The target was a helix-turn-helix domain-containing protein from Oscillospiraceae.

Target sequence: MRSFSLRFFGQRLLALRQEQHLTQKAMAEYLGCTASNYQKMEYGQVNVSASTLAALSARFSVSTDYLLGLSDQR

Starting minibinder: DDEEEDDGVEAADGTAEQQIASAERALARIRSVKALRRAMGKAVLFHDANGIDTTEYTQVLMQPESSSTPAMLRRLLRKMLREARAVRRRQQQ

Structure prediction before any mutation:
């Protein structure tokens, strides 16, 4: 069964951030959380809220399905 | 088994000085894998903000805790501390 993978989500998030040459601190400021908490998202250690997912989708102009690992199309 | 110890309370991400100090505290005594990984995460924040390559350290942190040993983490954390101190010295000259 295909299911959401927190680690895969984190890996895609990290890659998108590096493509844009953004620091983890900058991402945390955009999301309104601590940089340590943002790190946990990239490392697959915390779930994200739907509002966080939507903000990430908007920031990187990618689909939520892409972020969730349900599609390889952005 | 080692317990996590917060020798200096750090509210959120901390300043650059506090991030370096976190690494120093983690190396000062025997720490669990979880505690060492947490200290490494704080050191990554310093590296990321100062343009120091984080690839090696991030790859470790993205793996499960079971993939890490205290010896490996301490070795990497010492390397990160040396890199951080070198950058801070150049910034202060």
């Amino acid at each position: 069964m295909r299911s959401f993978s927190l680690r895969f989500f984190g890996q895609r998030l990290l890659a998108l951030r590096q493509e844009q040459h953004l620091t983890q601190k900058a991402m945390a400021e955009y999301l309104g959380c601590t940089a340590s908490n943002y790190q946990k998202m990239e490392y697959g250690q915390v779930n994200v809220s739907a509002s966080t997912l939507a903000a990430l989708s908007a920031r990187f102009s990618v689909s939520t399905d892409y972020l969730l690992g349900l599609s390889d199309q952005r | 088994d080692d317990e996590e110890e917060d020798d200096g309370v750090e509210a959120a991400d901390g300043t650059a000085e506090q991030q370096i100090a976190s690494a120093e505290r983690a190396l000062a005594r025997i720490r669990s894998v979880k505690a060492l990984r947490r200290a490494m995460g704080k050191a990554v924040l310093f590296h990321d903000a100062n343009g120091i390559d984080t690839t090696e350290y991030t790859q470790v942190l993205m793996q499960p805790e079971s993939s890490s040993t205290p010896a490996m983490l301490r070795r990497l954390l010492r390397k990160m501390l040396r890199e951080a101190r070198a950058v801070r010295r150049r910034q202060q000259q």

All structures and binding effects here are model predictions, and experiments might show something different.

The grip of the Asp48His/Met62Trp variant on the target was predicted to loosen sharply, and the binder could not be placed reliably. In the parent, Asp48 on helix 2 formed a salt bridge with target Arg17, lay against Thr23 and hydrogen-bonded to the Gln24 backbone. Met62, on binder helix 3, nestled against the target's Gln11, Leu14 and Tyr43. Histidine lacks aspartate's negative charge and tryptophan is much bulkier than methionine, so either could have been responsible.

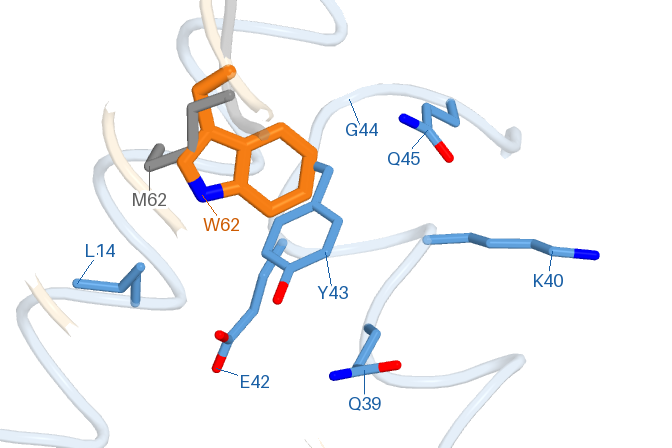
Met62Trp overlaid on the parent's pose near target Leu14 and Tyr43, with the old side chain gray, the new one orange and target residues blue. In every panel, a dashed line is a polar contact in that particular model; some don't hold up in repeat predictions, and the text doesn't count them.

Predicted binding by the Lys42Gln/Asp48His variant trailed far behind the parent's, again without a dependable pose. Binder Lys42 had made no lasting contact, so suspicion fell on the loss of Asp48 and its pairing with target Arg17.

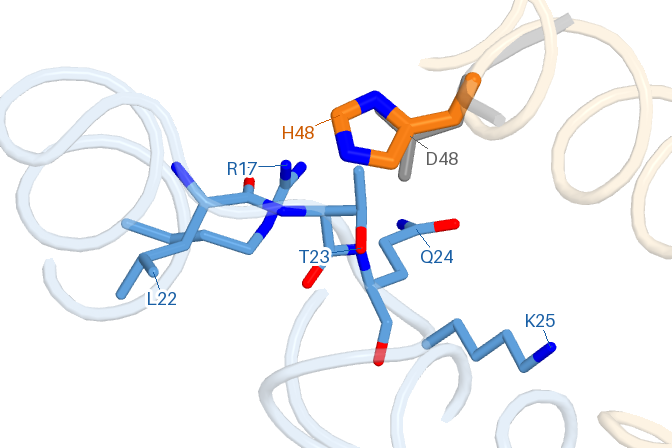
Asp48His overlaid on the parent's pose beside target Arg17, Thr23 and Gln24.

Against the target, Val44Leu/Asp48Pro performed far worse than the parent in the model, which found no convincing placement. Binder Val44 had only grazed the target's Gln24, Gln39 and Tyr43. Proline at 48 removed the charge and may also have distorted helix 2.

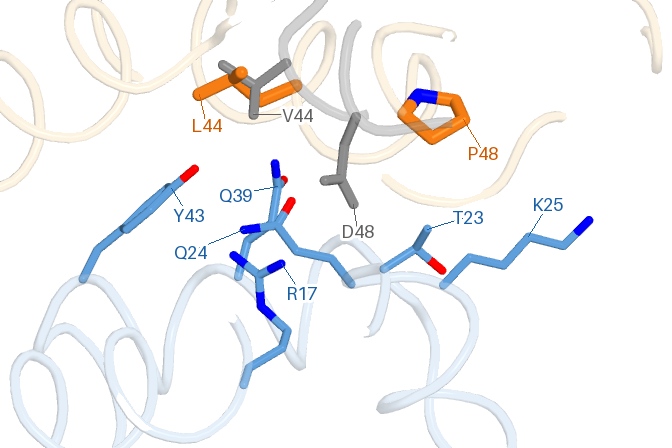
Val44Leu/Asp48Pro overlaid on the parent's pose near target Arg17, Gln24, Gln39 and Tyr43.

With Leu45Asn/Leu61Met, predicted affinity fell steeply and the pose became uncertain. Leu45 on binder helix 2 had rested against target Ala35 and Gln39, and Leu61 on helix 3 against Tyr43. Methionine is a fairly conservative replacement, which made the shorter, polar asparagine the likelier problem.

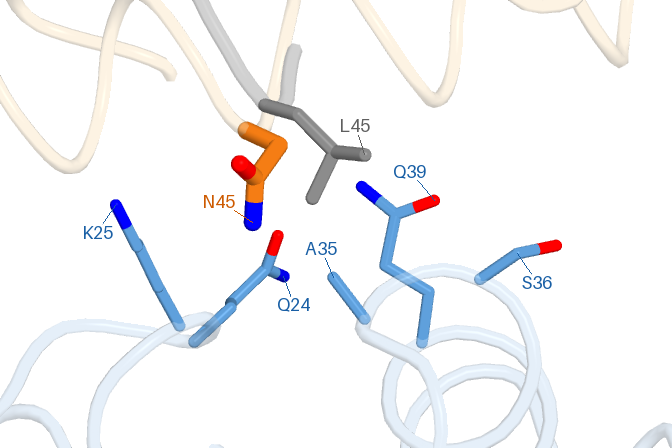
Leu45Asn beside target Gln24, Ala35, Ser36 and Gln39.

On binder helix 3, Thr58Asp/Gln59Leu strengthened predicted binding. Thr58 had just brushed the target's Leu14 and Tyr43, whereas Asp58 settled against both and hydrogen-bonded to Tyr43, whose hydroxyl is a natural partner for a carboxylate. The backbone of binder Leu61 also gained a hydrogen bond to target Gln45. Position 59 made no stable contact either way, so the contacts pointed to Asp58, although the substitutions were not tested apart. This variant became the parent.

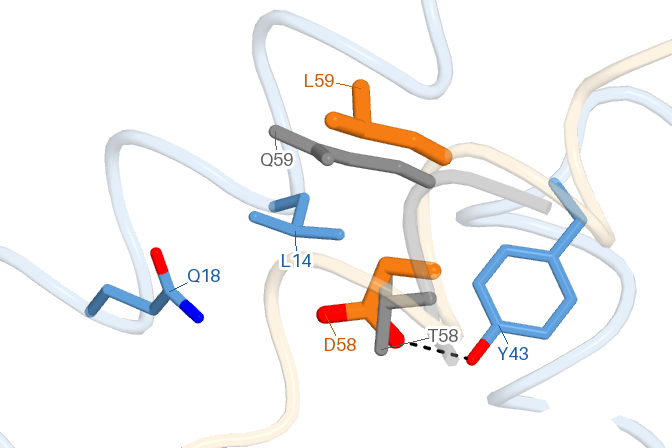
Thr58Asp/Gln59Leu near target Leu14, Gln18 and Tyr43.

The model's guess was that Lys34Ser/Gly41Ala, both on binder helix 2, left binding about the same. Neither lysine nor serine at 34 engaged the target. Position 41 hydrogen-bonded to target Gln39 through its backbone, which alanine did just as glycine had.

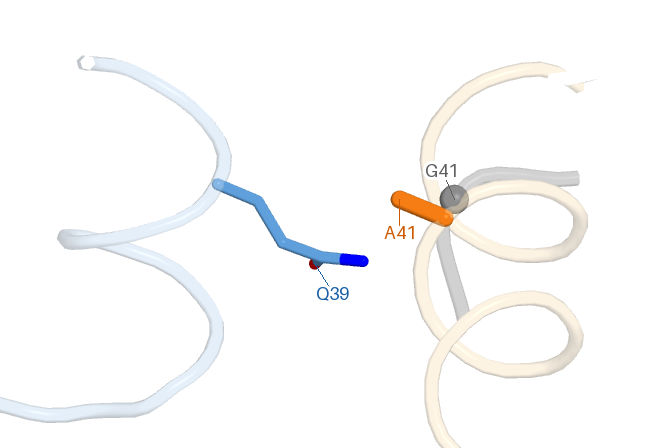
Gly41Ala next to target Gln39.

With the loop substitutions Thr15Ser/Pro64Glu, the modelled grip neither tightened nor loosened appreciably. Binder position 15 stayed out of contact. Pro64 had touched target Arg7 in the starting design but no longer did so consistently, and Glu64 formed a salt bridge with that arginine. A charge pair on a flexible loop may gain little over contact with water.

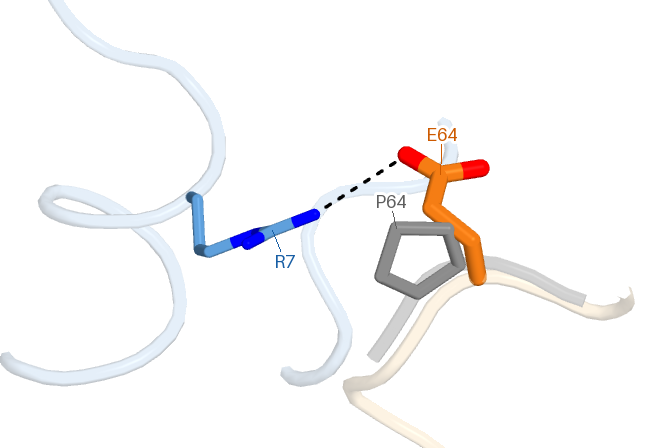
Pro64Glu next to target Arg7.

Computed binding by Leu61Gln/Pro64Phe resembled the parent's. Binder Gln61 kept both of leucine's interactions, lying against target Tyr43 and making the backbone hydrogen bond to Gln45, while Phe64 found no steady partner. Position 61 apparently did not require a purely hydrophobic side chain.

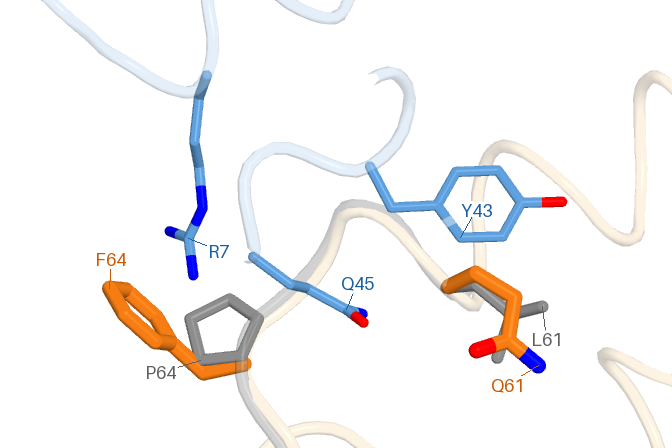
Leu61Gln/Pro64Phe near target Arg7, Tyr43 and Gln45.

Leu45His/Asp58Trp was predicted to perform much worse than the parent and gave no trustworthy pose. Binder Leu45 had been seated against target Gln24 and Ala35, and Asp58 against Leu14 and Tyr43. A polar ring at 45 may have fitted poorly, while tryptophan at 58 added bulk and removed the carboxylate that suited Tyr43.

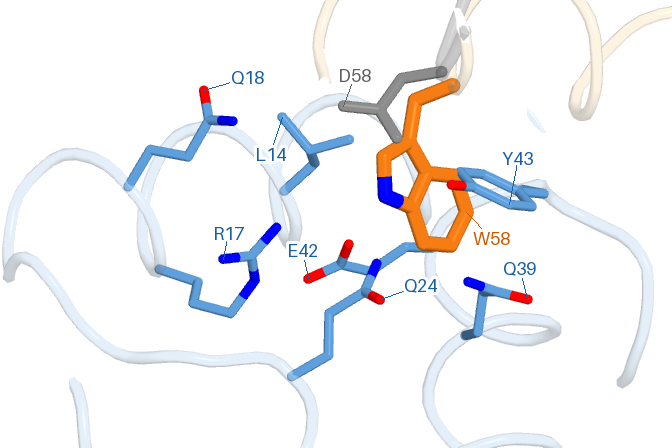
Asp58Trp overlaid on the parent's pose near target Leu14, Gln18 and Tyr43.

As a result of Val44Leu/Asp48Tyr, predicted affinity dropped heavily, and the binder's placement was unresolved. Val44's contacts had been marginal, but tyrosine could not reproduce Asp48's salt bridge to target Arg17. Histidine, proline and tyrosine at 48 had now all accompanied large losses, suggesting a need for the acid, though each came with another substitution.

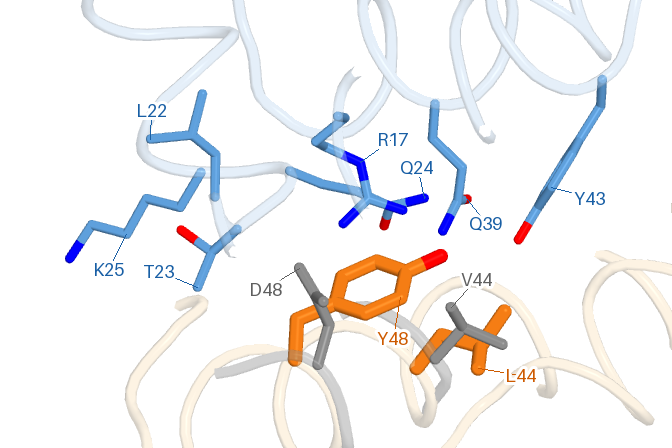
Val44Leu/Asp48Tyr overlaid on the parent's pose near target Arg17, Gln24, Gln39 and Tyr43.

Spanning binder helices 2 and 3, Leu45Trp/Met62Val greatly weakened predicted binding. Trp45 kept contact with target Ala35 but traded Gln24 for Ser36. Val62 still touched target Tyr43 but lost Gln11 and Leu14, probably because a short, branched side chain lacks methionine's reach.

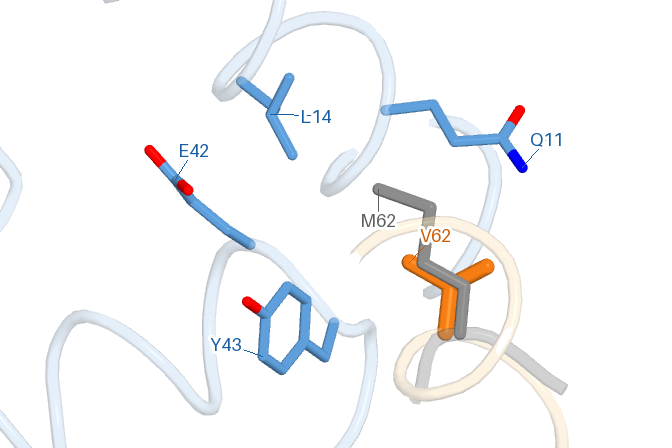
Met62Val near target Gln11, Leu14 and Tyr43.

By the model's estimate, Gly14Ala/Ala16Pro strengthened binding. Neither position, one in the binder's N-terminal loop and the other at the start of helix 1, held a contact before or after. Nearby, however, binder Ala12 came to rest against target Lys25 and Asp13 formed a salt bridge with it, while binder Leu45 picked up Ser36. Alanine and proline each restrict the backbone more than the residues they replaced, so they may have steadied the loop in a useful position. Both were carried forward in the new parent.

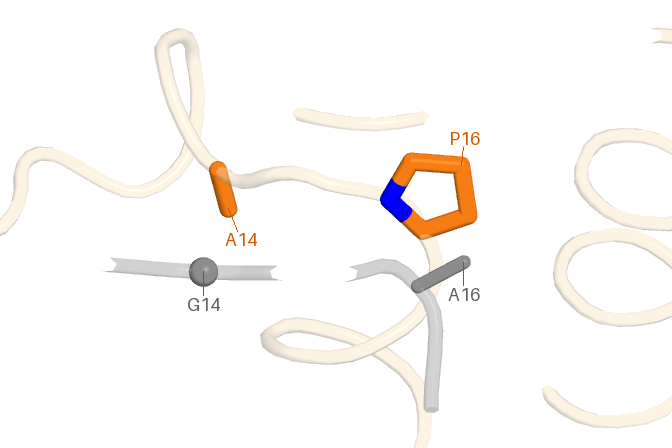
Gly14Ala/Ala16Pro with the old binder overlaid on the new pose and no target residue close enough to draw.

The predicted grip of Leu61Phe/Met62Leu was much looser than the parent's. Binder Phe61 still lay against target Tyr43. Leu62 retained only Gln11, giving up Leu14, Tyr43 and the backbone hydrogen bond to Arg7 that Met62 made in this parent. The binder's loop also left target Lys25, with Asp13 moving to Thr34 and Ala35. Hydrophobicity alone seemed insufficient at 62, though the new ring at 61 may have contributed.

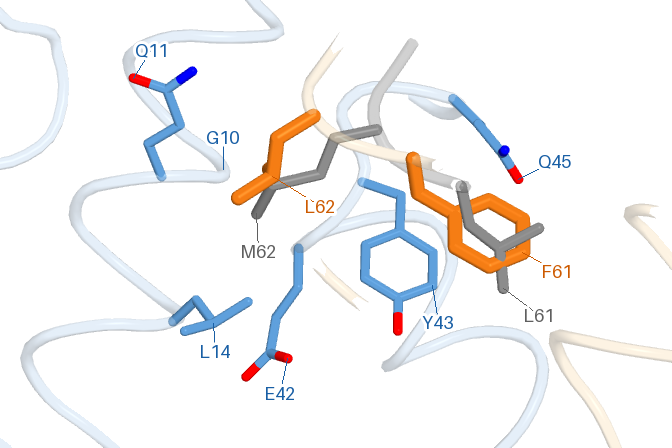
Leu61Phe/Met62Leu near target Gln11, Leu14, Tyr43 and Gln45.

Modelled binding by Asp58Ser/Met62Lys fell far short of the parent's, with no reliable pose. Both binder positions had covered the target's Leu14 and Tyr43. Serine may have been too small to stand in for aspartate, and lysine, though long and flexible, brought a charge to a largely nonpolar patch.

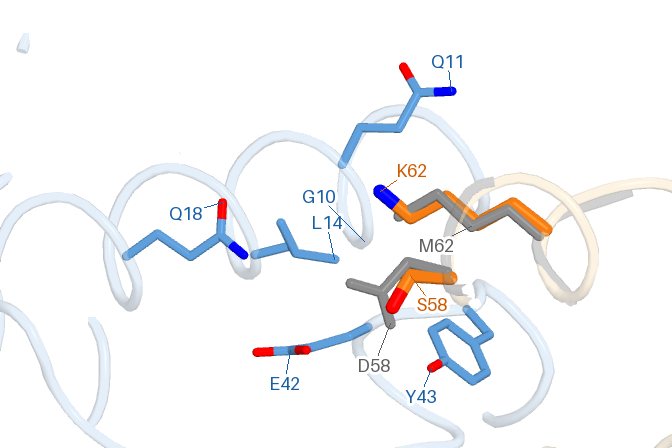
Asp58Ser/Met62Lys overlaid on the parent's pose near target Gln11, Leu14 and Tyr43.

Asp13Glu/Gln63Ala, both in binder loops, performed worse than the parent in the prediction. Glu13 kept the charge but not the salt bridge to target Lys25, and Ala63 lost glutamine's glancing contact with Arg7. Binder Ala12 also left Lys25, and Leu45 lost the target's Ser36 and Gln39. Side-chain length at 13 may have mattered as well as charge.

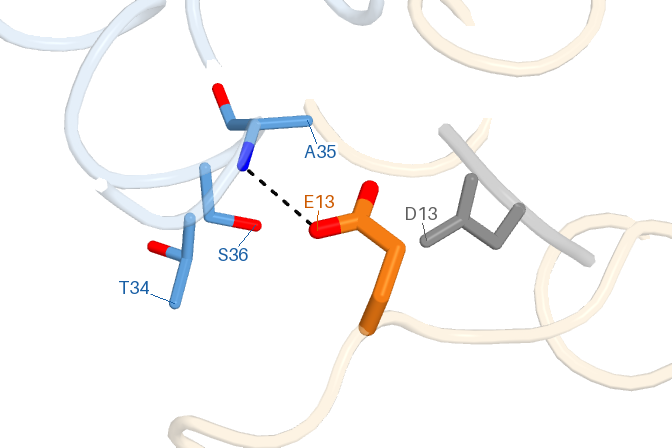
Asp13Glu with the old binder overlaid on the new pose, near target Thr34, Ala35 and Ser36.

Following Glu10Lys/Leu61Val, computed affinity decreased sharply. Binder Glu10 had skimmed target Thr34 and Ala35, Lys10 made no lasting contact, and Val61 still touched Tyr43. Binder Ala12 and Asp13 lost target Lys25, and Leu45 lost Ser36. Reversing a charge in the acidic loop might have made it less attractive to Lys25, although a poorer fit by valine could not be excluded.

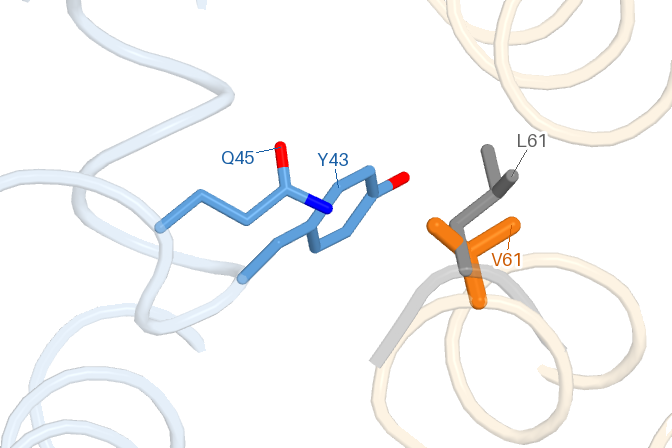
Leu61Val beside target Tyr43 and Gln45.

In the binder's helix 2 and a later loop, Gly41Ala/Ser67Glu left predicted binding essentially as it was. Ala41 again preserved the backbone hydrogen bond to target Gln39, and position 67 had no consistent contact with either side chain.

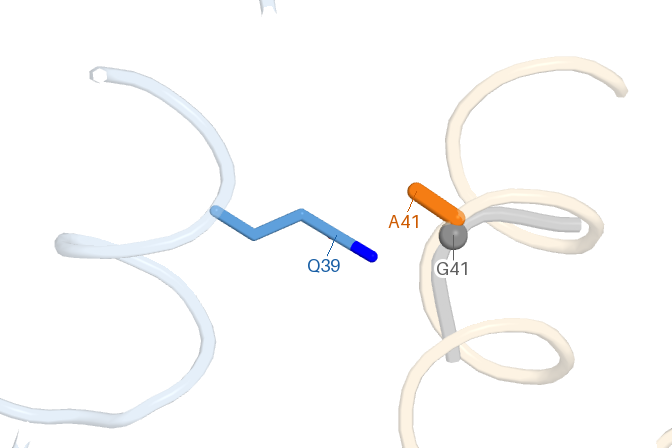
Gly41Ala beside target Gln39.

The model suggested that Ala12Gly/Leu61Tyr weakened binding substantially. Without alanine's methyl group, binder position 12 only brushed target Lys25. Tyr61 stayed against target Tyr43, but neighbouring Met62 lost both Leu14 and Tyr43. As with phenylalanine, a ring at 61 coincided with position 62 losing this patch, so crowding was a plausible cause.

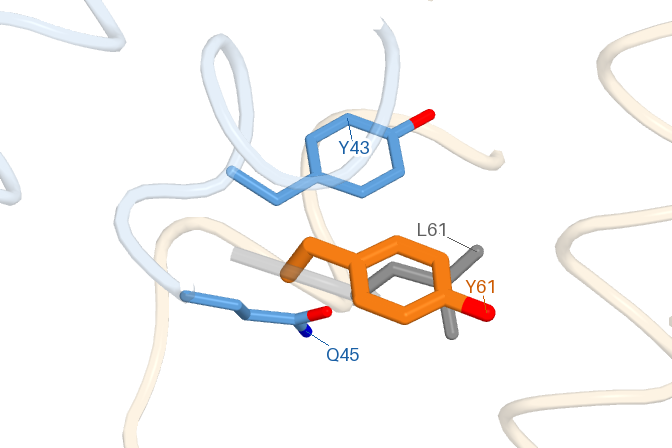
Leu61Tyr beside target Tyr43 and Gln45.

The grip of Gly41Ala/Asp58Thr was predicted to loosen. Binder Ala41 kept its backbone bond to target Gln39, while the restored Thr58 lost the hydrogen bond to Tyr43 and only grazed it and Leu14. Since Gly41Ala had appeared in otherwise neutral variants and Leu59 remained, this supported Asp58 as the main source of the earlier helix 3 gain.

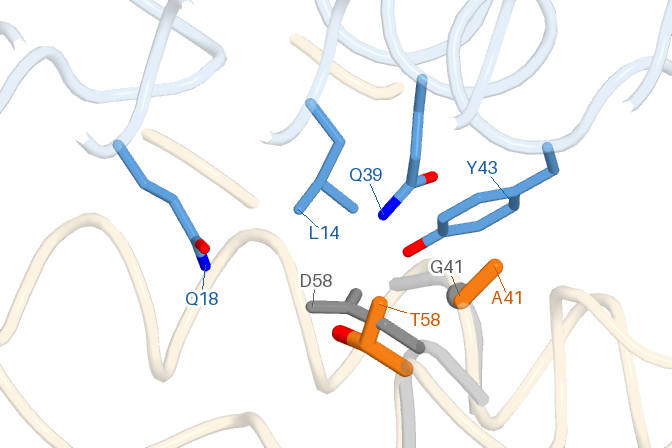
Gly41Ala/Asp58Thr near target Leu14, Gln39 and Tyr43.

The best design overall carried Gly14Ala/Ala16Pro/Thr58Asp/Gln59Leu. It was predicted to bind far better than the starting design, with a confidently modelled interface.

Final sequence: DDEEEDDGVEAADATPEQQIASAERALARIRSVKALRRAMGKAVLFHDANGIDTTEYDLVLMQPESSSTPAMLRRLLRKMLREARAVRRRQQQ

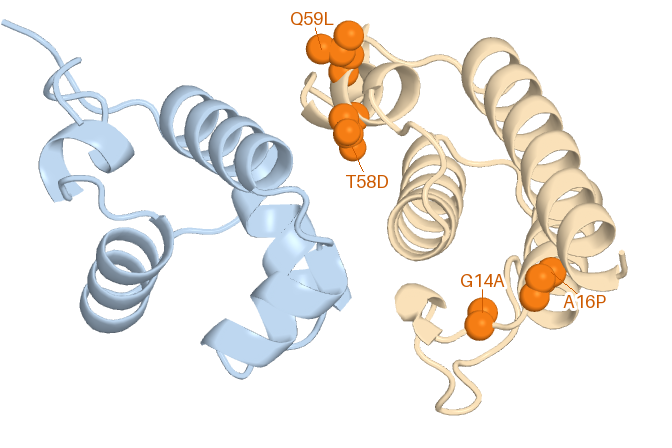
The whole final complex, with the target pale blue, the binder pale orange and side chains that differ from the start as orange spheres.

For this target, the predictions favored a binder that engages it with two helices and a loop. On helix 2, they favored aspartate at 48 to meet the target's Arg17 and Gln24 backbone, and leucine at 45 against Gln24, Ala35, Ser36 and Gln39. Binder position 41 worked through its backbone and accepted glycine or alanine. On helix 3, the target's Leu14 and Tyr43 were best served by aspartate at 58 for hydrogen bonding and a long, unbranched, nonpolar methionine at 62, with leucine or glutamine at 61. In the loop, binder Ala12 and Asp13 met target Lys25, apparently supported by Ala14 and Pro16.

Because substitutions came in pairs, individual blame remains an inference. Still, the predictions argued against removing the acid at binder position 48 or 58, putting polar or oversized residues at 45, placing aromatic rings or valine at 61, and replacing Met62. They also disfavored disturbing the loop with lysine at 10, glycine at 12 or glutamate at 13.